# A minibinder for a plasmid stabilization system protein

The target is a plasmid stabilization system protein from Alteromonadaceae.

Target sequence: MPVYRLTNAADEDLEKIIRYGIRHFGESSAIEFYEGLLSVLNAITNSPDQYPFAFTAHEKFQKAVYESYAVFFVQKPEYIEITRVLRKENYNQLLD

Starting binder sequence: MTDFEKFIENALELIKETGDEELIEKFDNIVKEVKEAGLEGIKIDPVTGNITDVEALSDKEKNKILAKLGFFYMNLRIEVKDKRKKEQ

The two are predicted to dock like this:
Amino acid sequence: MPVYRLTNAADEDLEKIIRYGIRHFGESSAIEFYEGLLSVLNAITNSPDQYPFAFTAHEKFQKAVYESYAVFFVQKPEYIEITRVLRKENYNQLLD
Amino acid sequence: MTDFEKFIENALELIKETGDEELIEKFDNIVKEVKEAGLEGIKIDPVTGNITDVEALSDKEKNKILAKLGFFYMNLRIEVKDKRKKEQ
């Protein structure tokens, strides 16, 4: 019965993605993207151990790839914490 | 009250804050679609709108309906956030 929770940073990441998607591809395409994101979040909460680990100098986390984005998360005792949702070209600074 | 009913109340309060009467009809139509699909019992956080119902989200047609609901609420929160920033 694990659930997910977004950090403030991840929530802001999604806000930017949704605004960008609506502006550049339209509402219908943005809804389809969101539908796929829900499926990824559901898969993470259901089977989090299937996703690869990644590391910074100070943190250990996991990554699920969805289209041109990566969903970063950490397993907590009672929930999955979604820490960031970033485009591929943007998350290299996270890995530095 | 169920989590779904609390979610509806929260969403309607946010819609009222926007002053956009067209959002009420849009929301009512989505809620009707959710009810017609038998999804009133979904696991949804009434504040964030996060949907964590594994069985419902694994069904393609139910996921599509729930995505409409979640997307609407995400956009609603964005619109309210923008309005609040302008008032500061």

All structures here are predicted, and every verdict on binding is computed from their interfaces rather than measured.

## The binder's fourth helix and the target's helical face

The first design changes glycine 70 to isoleucine in the binder's helix 4. Judged against the running best, for now the starting sequence, its predicted hold on the target is looser. Glycine only grazes the target's Tyr34, whereas isoleucine packs against it. However, the binder's Phe71 loses contact with that ring, and its Met74 leaves target Leu14. The added bulk may keep these neighbours from settling.

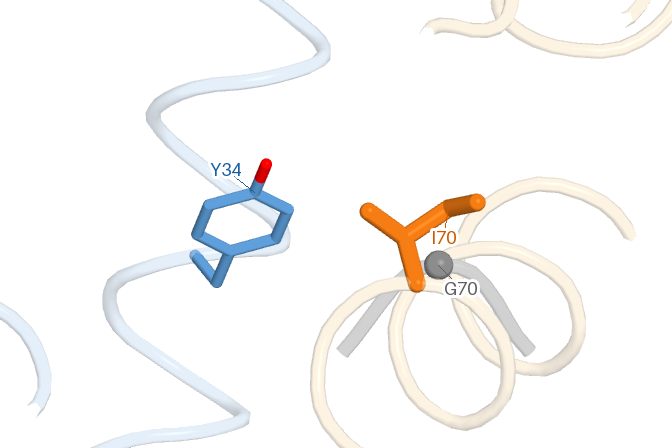
Glycine 70 to isoleucine beside target Tyr34, with the old side chain in gray, the new one in orange and target residues in blue. Throughout, dashed lines are the polar contacts of just the one model drawn; the text counts only contacts that most of the models share.

With lysine 81 changed to arginine, farther along the same helix, predicted affinity holds about steady. Lysine both packs against target Glu15 and forms a salt bridge with it. Arginine keeps only the bridge, which seems sufficient here. The running best is unchanged.

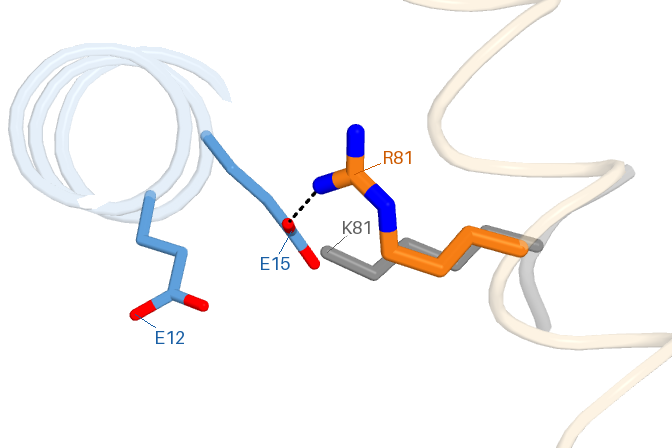
Lysine 81 to arginine, with target Glu12 and Glu15.

The next design combines aspartate 53 to glycine, in a loop, with methionine 74 to tyrosine, in helix 4. It is predicted to bind about as tightly as the running best. Position 53 trades a faint contact with target Asn42 for one with Val3. Where methionine packs on target Leu14, tyrosine also reaches Glu15, Ile18 and Tyr34 and hydrogen-bonds to Asp11. New polar contacts appear elsewhere, but the binder's loop loses its packing on target Val3 and Tyr4. Gains and losses may cancel, and neither substitution is kept.

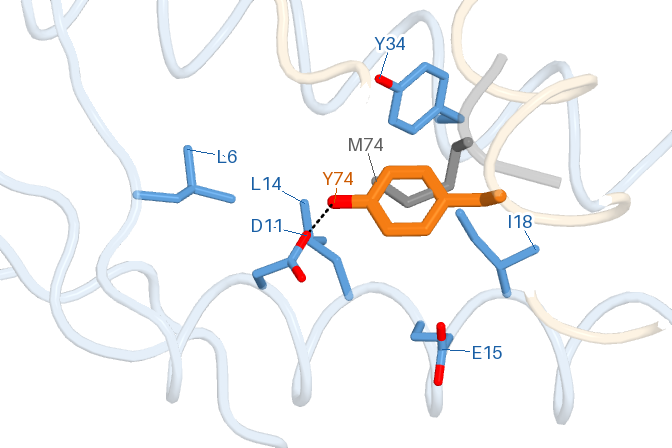
Methionine 74 to tyrosine among target Leu6, Asp11, Leu14, Glu15, Ile18 and Tyr34.

When valine 54 to alanine, in helix 3, accompanies arginine 77 to proline, in helix 4, the modelled interaction suffers greatly. Alanine preserves valine's backbone hydrogen bond with target Asn42. Proline gives up arginine's salt bridge to target Asp11, and the bridge from binder Asp82 to target Arg19 also disappears. Proline lacks the amide hydrogen that a helix needs, making it the likelier cause, although this design cannot separate the two substitutions.

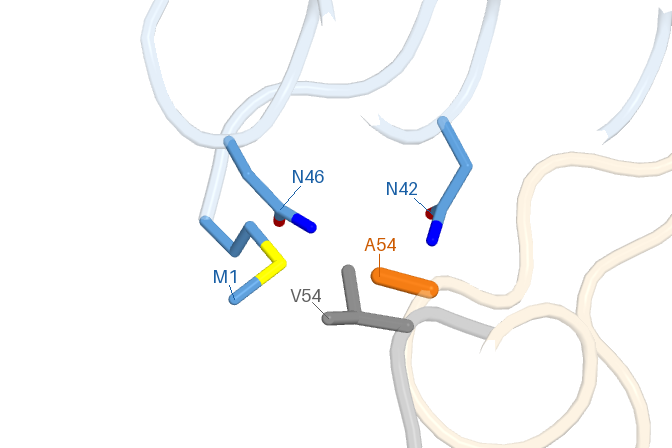
Valine 54 to alanine, with target Met1, Asn42 and Asn46.

For the phenylalanine 71 to arginine design, predicted affinity falls relative to the running best. The phenylalanine projects from helix 4 into a largely hydrophobic patch formed by target Ile18, Ile22, Glu27, Ala30, Ile31 and Tyr34. Arginine forms a salt bridge with Glu27 and still packs on Ala30 and Tyr34, but abandons the isoleucines. An exposed ion pair probably cannot repay the loss of buried nonpolar surface.

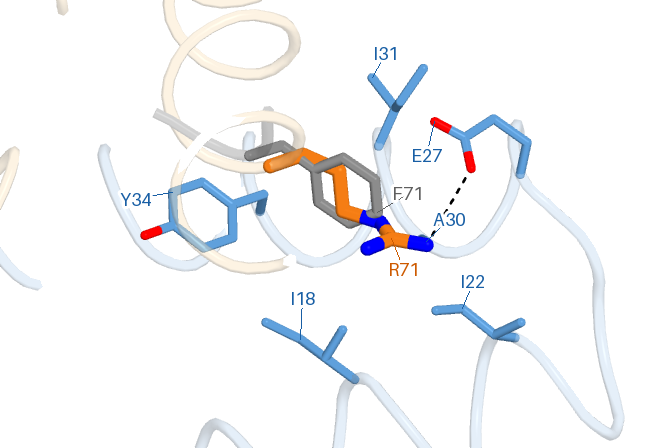
Phenylalanine 71 to arginine amid target Ile18, Ile22, Glu27, Ala30, Ile31 and Tyr34.

Changing glycine 70 to histidine gives a looser predicted hold than that of the running best. Histidine packs on target Tyr34 and hydrogen-bonds to it, and binder Met74 and Arg77 gain contacts with target Glu15. These gains do not explain the decline. Since both a nonpolar and a polar replacement fare worse than glycine, this position may need to stay small.

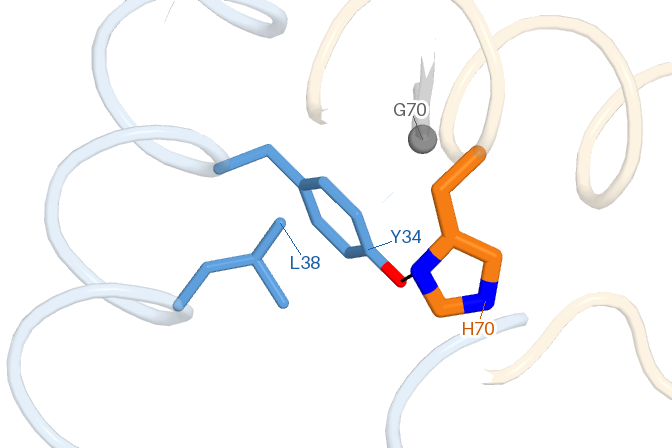
Glycine 70 to histidine, with target Tyr34 and Leu38.

With isoleucine 78 changed to arginine in helix 4, predicted affinity barely moves. Isoleucine packs on target Glu15, Ile18 and Arg19, while arginine merely places a positive charge near Arg19. The salt bridges from binder Arg77 to target Asp11 and from binder Asp82 to target Arg19 are lost too. The contacts do not account for this tolerance, and the starting sequence remains the running best.

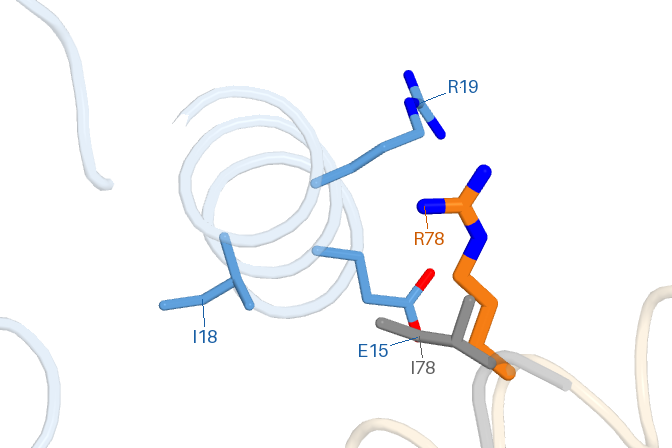
Isoleucine 78 to arginine, with target Glu15, Ile18 and Arg19.

## Helix 3, helix 4 and the nearby loop

The design changing leucine 57 to asparagine, in helix 3, is predicted to bind more tightly than the running best, and takes its place. Leucine simply packs against target Asn42. Asparagine retains that packing and adds hydrogen bonds, including a backbone one, as suits an amide that can both donate and accept. Nearby, binder Thr48 and Asn50 engage target Asp11, and binder Val54 replaces Asn50 against target Tyr4. The gain may reflect this wider resettling as much as the asparagine itself.

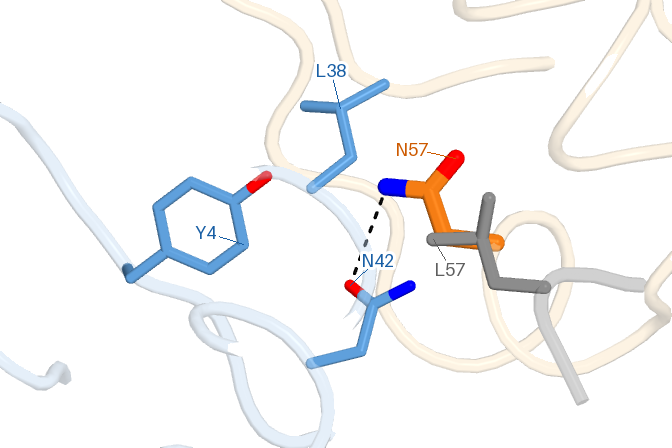
Leucine 57 to asparagine, with target Tyr4, Leu38 and Asn42.

On this new background, the modelled interaction suffers when lysine 81 is changed to arginine. The salt bridge with target Glu15 again survives without the packing, but now the arginine lies near target Arg19, and binder Asp82 near target Glu15. Both pairings bring like charges together. The recently gained contacts of binder Thr48, Asn50 and Val54 also vanish. A substitution that is neutral in one pose can apparently be costly in another.

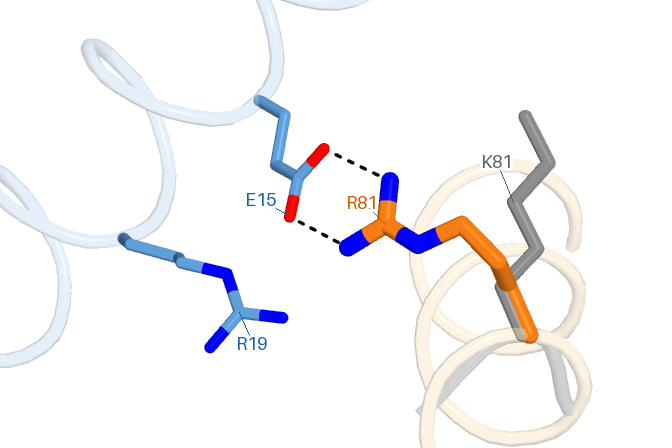
Lysine 81 to arginine near target Glu15 and Arg19, with the old binder superimposed on the new pose.

For alanine 67 to lysine, in helix 4, predicted affinity drops below that of the running best. Alanine packs on target Glu35. Lysine does too, while reaching Leu38 and hydrogen-bonding to Ser39, but it forms no salt bridge with the glutamate. Meanwhile, binder Asn50 releases target Asp11, and binder Val54 leaves target Tyr4 and Thr45. The long side chain may win its local contacts by displacing the rest of the binder.

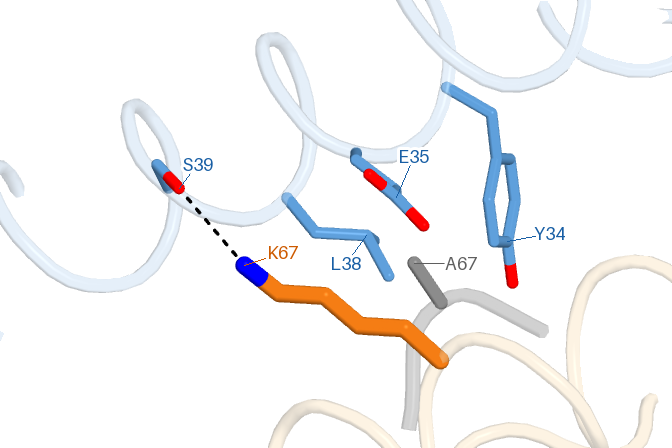
Alanine 67 to lysine, with target Tyr34, Glu35, Leu38 and Ser39.

The next design pairs isoleucine 42 to valine, in a binder loop, with asparagine 63 to histidine, in helix 4. Its predicted hold is firmer, and it becomes the running best. Neither isoleucine nor valine makes lasting contact with the target. Histidine preserves asparagine's hydrogen bonds to target Ser39 and the backbone of Glu35, and adds packing on Glu35, Leu38 and Ser39. Binder Lys64 leaves target Glu35, but binder Val54 gains a backbone hydrogen bond with target Asn42, and binder Asp82 pairs with target Arg23. A ring that both packs and hydrogen-bonds is a plausible explanation, though an indirect contribution from the valine cannot be excluded.

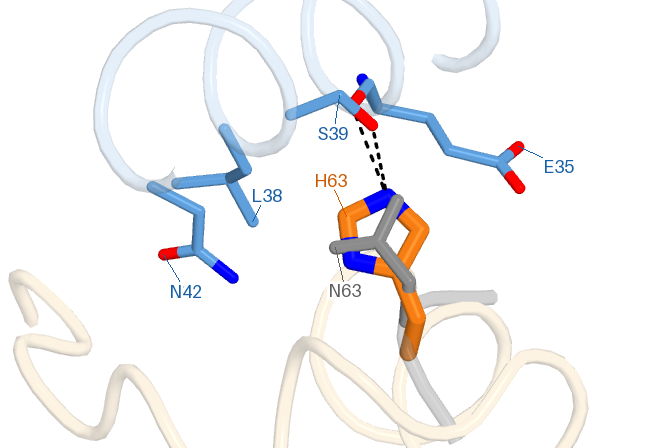
Asparagine 63 to histidine, with target Glu35, Leu38, Ser39 and Asn42.

With lysine 43 changed to arginine in the binder's loop, predicted affinity stays about the same. Lysine brushes Val3 in the target's strand, and arginine packs against it. This contact seems too peripheral to matter, and the substitution is not carried forward.

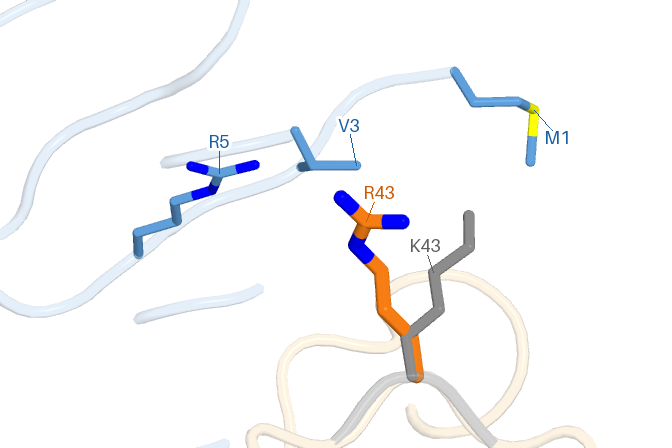
Lysine 43 to arginine, with target Met1, Val3 and Arg5.

## Charged and hydrophobic contacts along helix 4

The arginine 77 to lysine design is predicted to bind far less tightly than the running best. Both residues form salt bridges with target Asp11 and Glu15, although with lysine, binder Lys81 stops packing on Glu15 and binder Asp82 loses target Arg23. These changes hardly explain so large a decline. Arginine's broad, flat guanidinium group may hold neighbouring carboxylates in a geometry that lysine's amino group cannot reproduce.

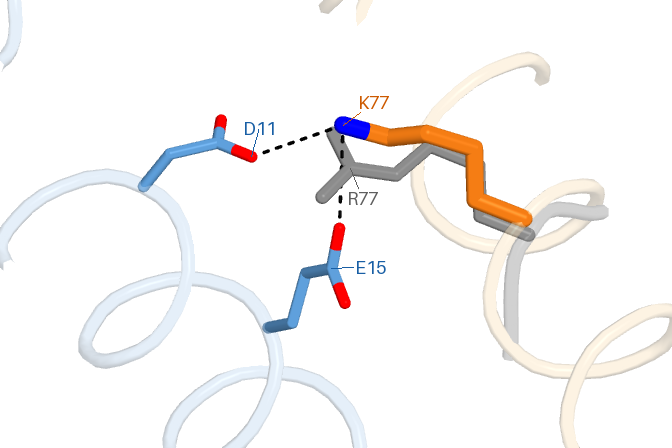
Arginine 77 to lysine, with target Asp11 and Glu15.

The modelled interaction suffers severely when phenylalanine 71 is changed to proline. Proline still meets target Ile18, Ile31 and Tyr34, but not Ile22, Glu27 or Ala30. The binder's loop region shifts as well: its Ile51 and Val54 move onto target Leu38, while its Thr52 leaves target Tyr4. Proline probably both underfills the hydrophobic patch and strains the helix.

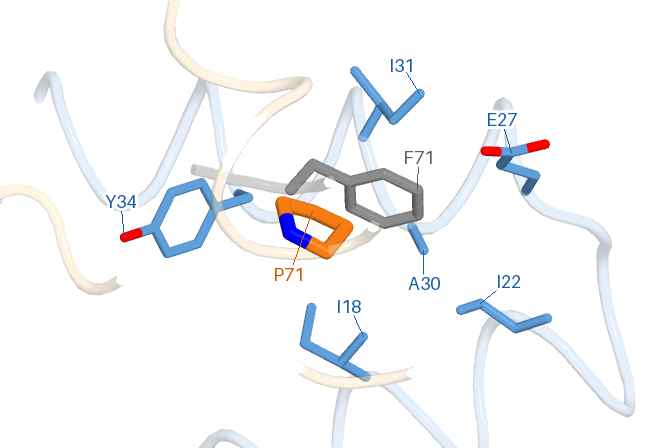
Phenylalanine 71 to proline, with target Ile18, Ile22, Glu27, Ala30, Ile31 and Tyr34.

For arginine 77 to isoleucine, predicted affinity falls steeply. The uncharged isoleucine forms neither of arginine's salt bridges and only skims target Glu15. Binder Thr48 also loses target Asp11, and binder Val54 loses target Tyr4 and Asn42. Together with the lysine result, this suggests that the site needs arginine's shape as well as its charge.

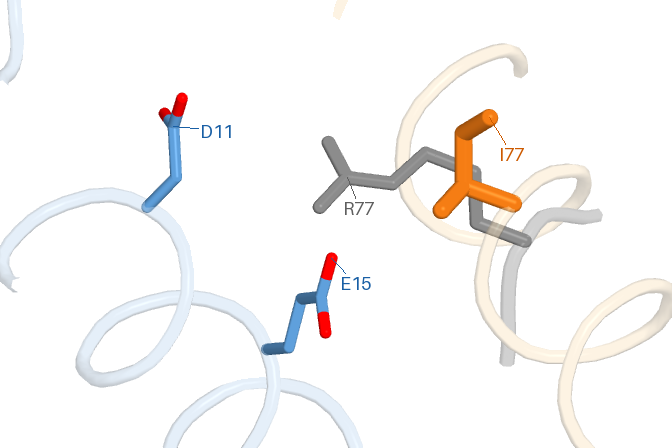
Arginine 77 to isoleucine, with target Asp11 and Glu15.

Combining phenylalanine 71 to leucine with lysine 81 to glycine leaves the predicted hold much looser than that of the running best. Leucine covers part of the hydrophobic patch but misses target Ile22 and Glu27. Glycine surrenders lysine's packing and salt bridge with target Glu15 and generally weakens a helix. Binder Lys85 also approaches the like charge of target Arg19. Either substitution could contribute to the loss.

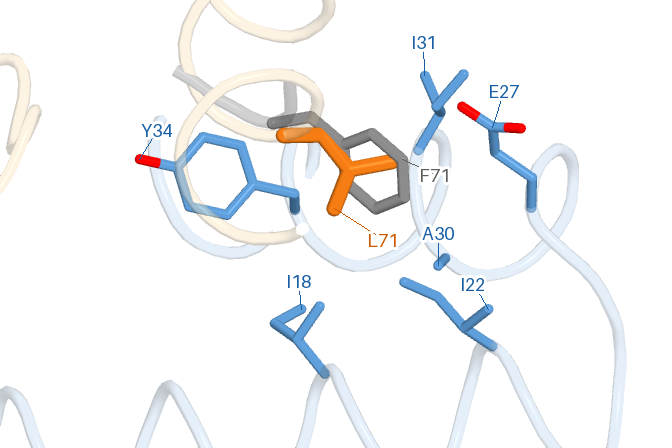
Phenylalanine 71 to leucine, with target Ile18, Ile22, Glu27, Ala30, Ile31 and Tyr34.

With lysine 81 changed to histidine, predicted affinity is essentially unchanged, and the running best stands. Histidine only lightly touches target Glu15 and Arg19, so lysine's salt bridge appears dispensable. The earlier decline with arginine may therefore owe more to repulsion and a shifted pose than to any need for lysine.

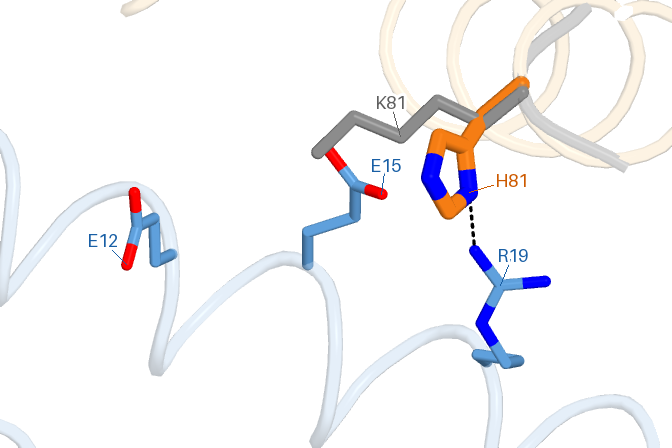
Lysine 81 to histidine, with target Glu12, Glu15 and Arg19.

A design carrying alanine 67 to tryptophan and phenylalanine 71 to glutamate is predicted to bind far less tightly than the running best. The binder cannot be placed reliably on the target, so its new contacts are unknown. Tryptophan may crowd the spot where alanine meets target Glu35, and glutamate would bring a negative charge into the hydrophobic patch beside target Glu27, but both explanations are conjecture.

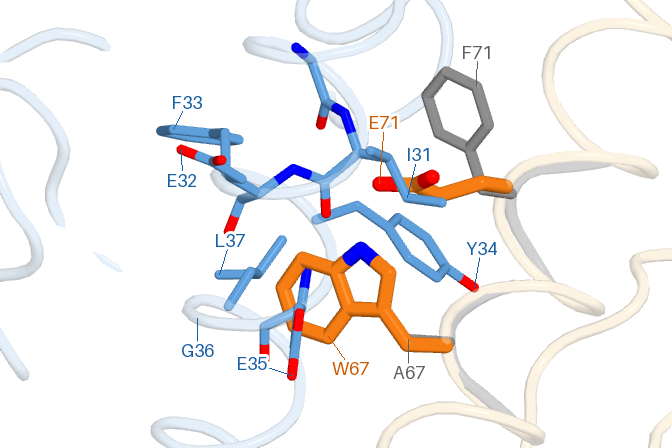
Alanine 67 to tryptophan and phenylalanine 71 to glutamate, overlaid on the earlier design's pose beside target residues Ala30 to Leu37.

## Helix 3 beside the target's Leu38 and Asn42

When asparagine 57 is changed to leucine, the modelled interaction benefits, and this design becomes the running best. In the background containing binder Val42 and His63, the asparagine has only a glancing contact with target Asn42. Leucine instead packs on target Leu38, a natural hydrophobic partner. This reverses an earlier favorable substitution, which suggests that the preferred residue depends on how helix 3 sits: asparagine when it can hydrogen-bond, leucine when it can reach nonpolar surface.

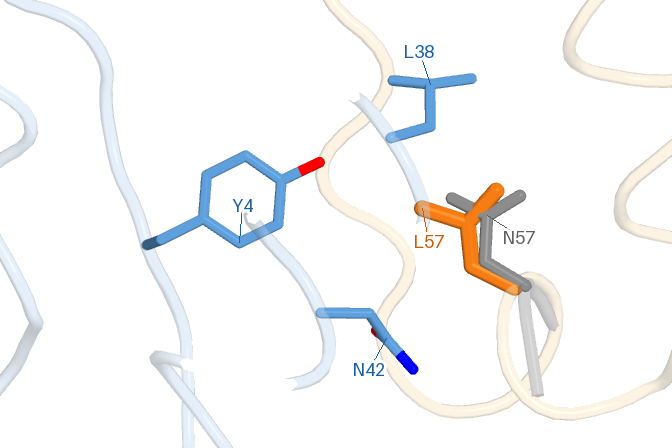
Asparagine 57 to leucine, with target Tyr4, Leu38 and Asn42.

## The whole interface

This last design is the best overall. Its interface is modelled with confidence, and its predicted binding is far better than that of the starting sequence. With leucine restored at position 57, it differs from the start only by isoleucine 42 to valine and asparagine 63 to histidine.

Final binder sequence: MTDFEKFIENALELIKETGDEELIEKFDNIVKEVKEAGLEGVKIDPVTGNITDVEALSDKEKHKILAKLGFFYMNLRIEVKDKRKKEQ

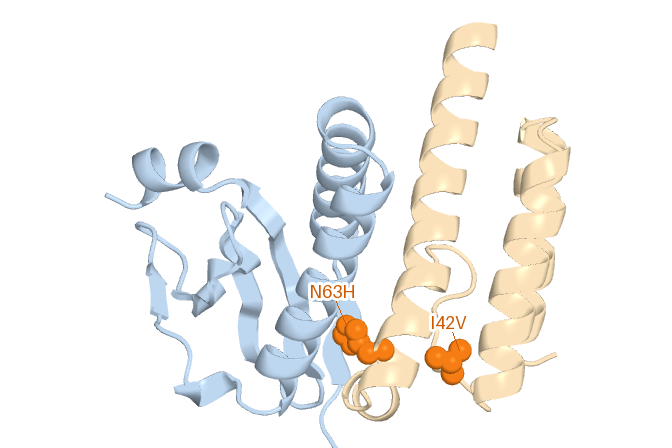
The final complex, with the target in pale blue, the binder in pale orange and the side chains that differ from the start as orange spheres.

The predictions favor a binder whose helix 4 is anchored by a large aromatic residue and an arginine. Phe71 fills the patch around target Ile18, Ile22, Ala30, Ile31 and Tyr34, while Arg77 bridges target Asp11 and Glu15. Every design that replaces either is predicted to bind more weakly, even with lysine at 77.

Around these anchors, the favored binder has histidine at 63, packing and hydrogen-bonding near target Glu35 and Ser39, and, in that setting, leucine at 57 against target Leu38. Its Asp82 pairs with target Arg19 and Arg23, its loop meets target Tyr4 and Asp11, and its Val54 packs on target Tyr4 and Thr45. Binder positions 43, 78 and 81 tolerate some change, although arginine at 81 can be costly.

The predictions argue against enlarging the binder's Gly70 or Ala67, placing proline in helix 4, or putting a charge at position 71. On this target, they favor new contacts that leave the two anchors and the distant loop well seated.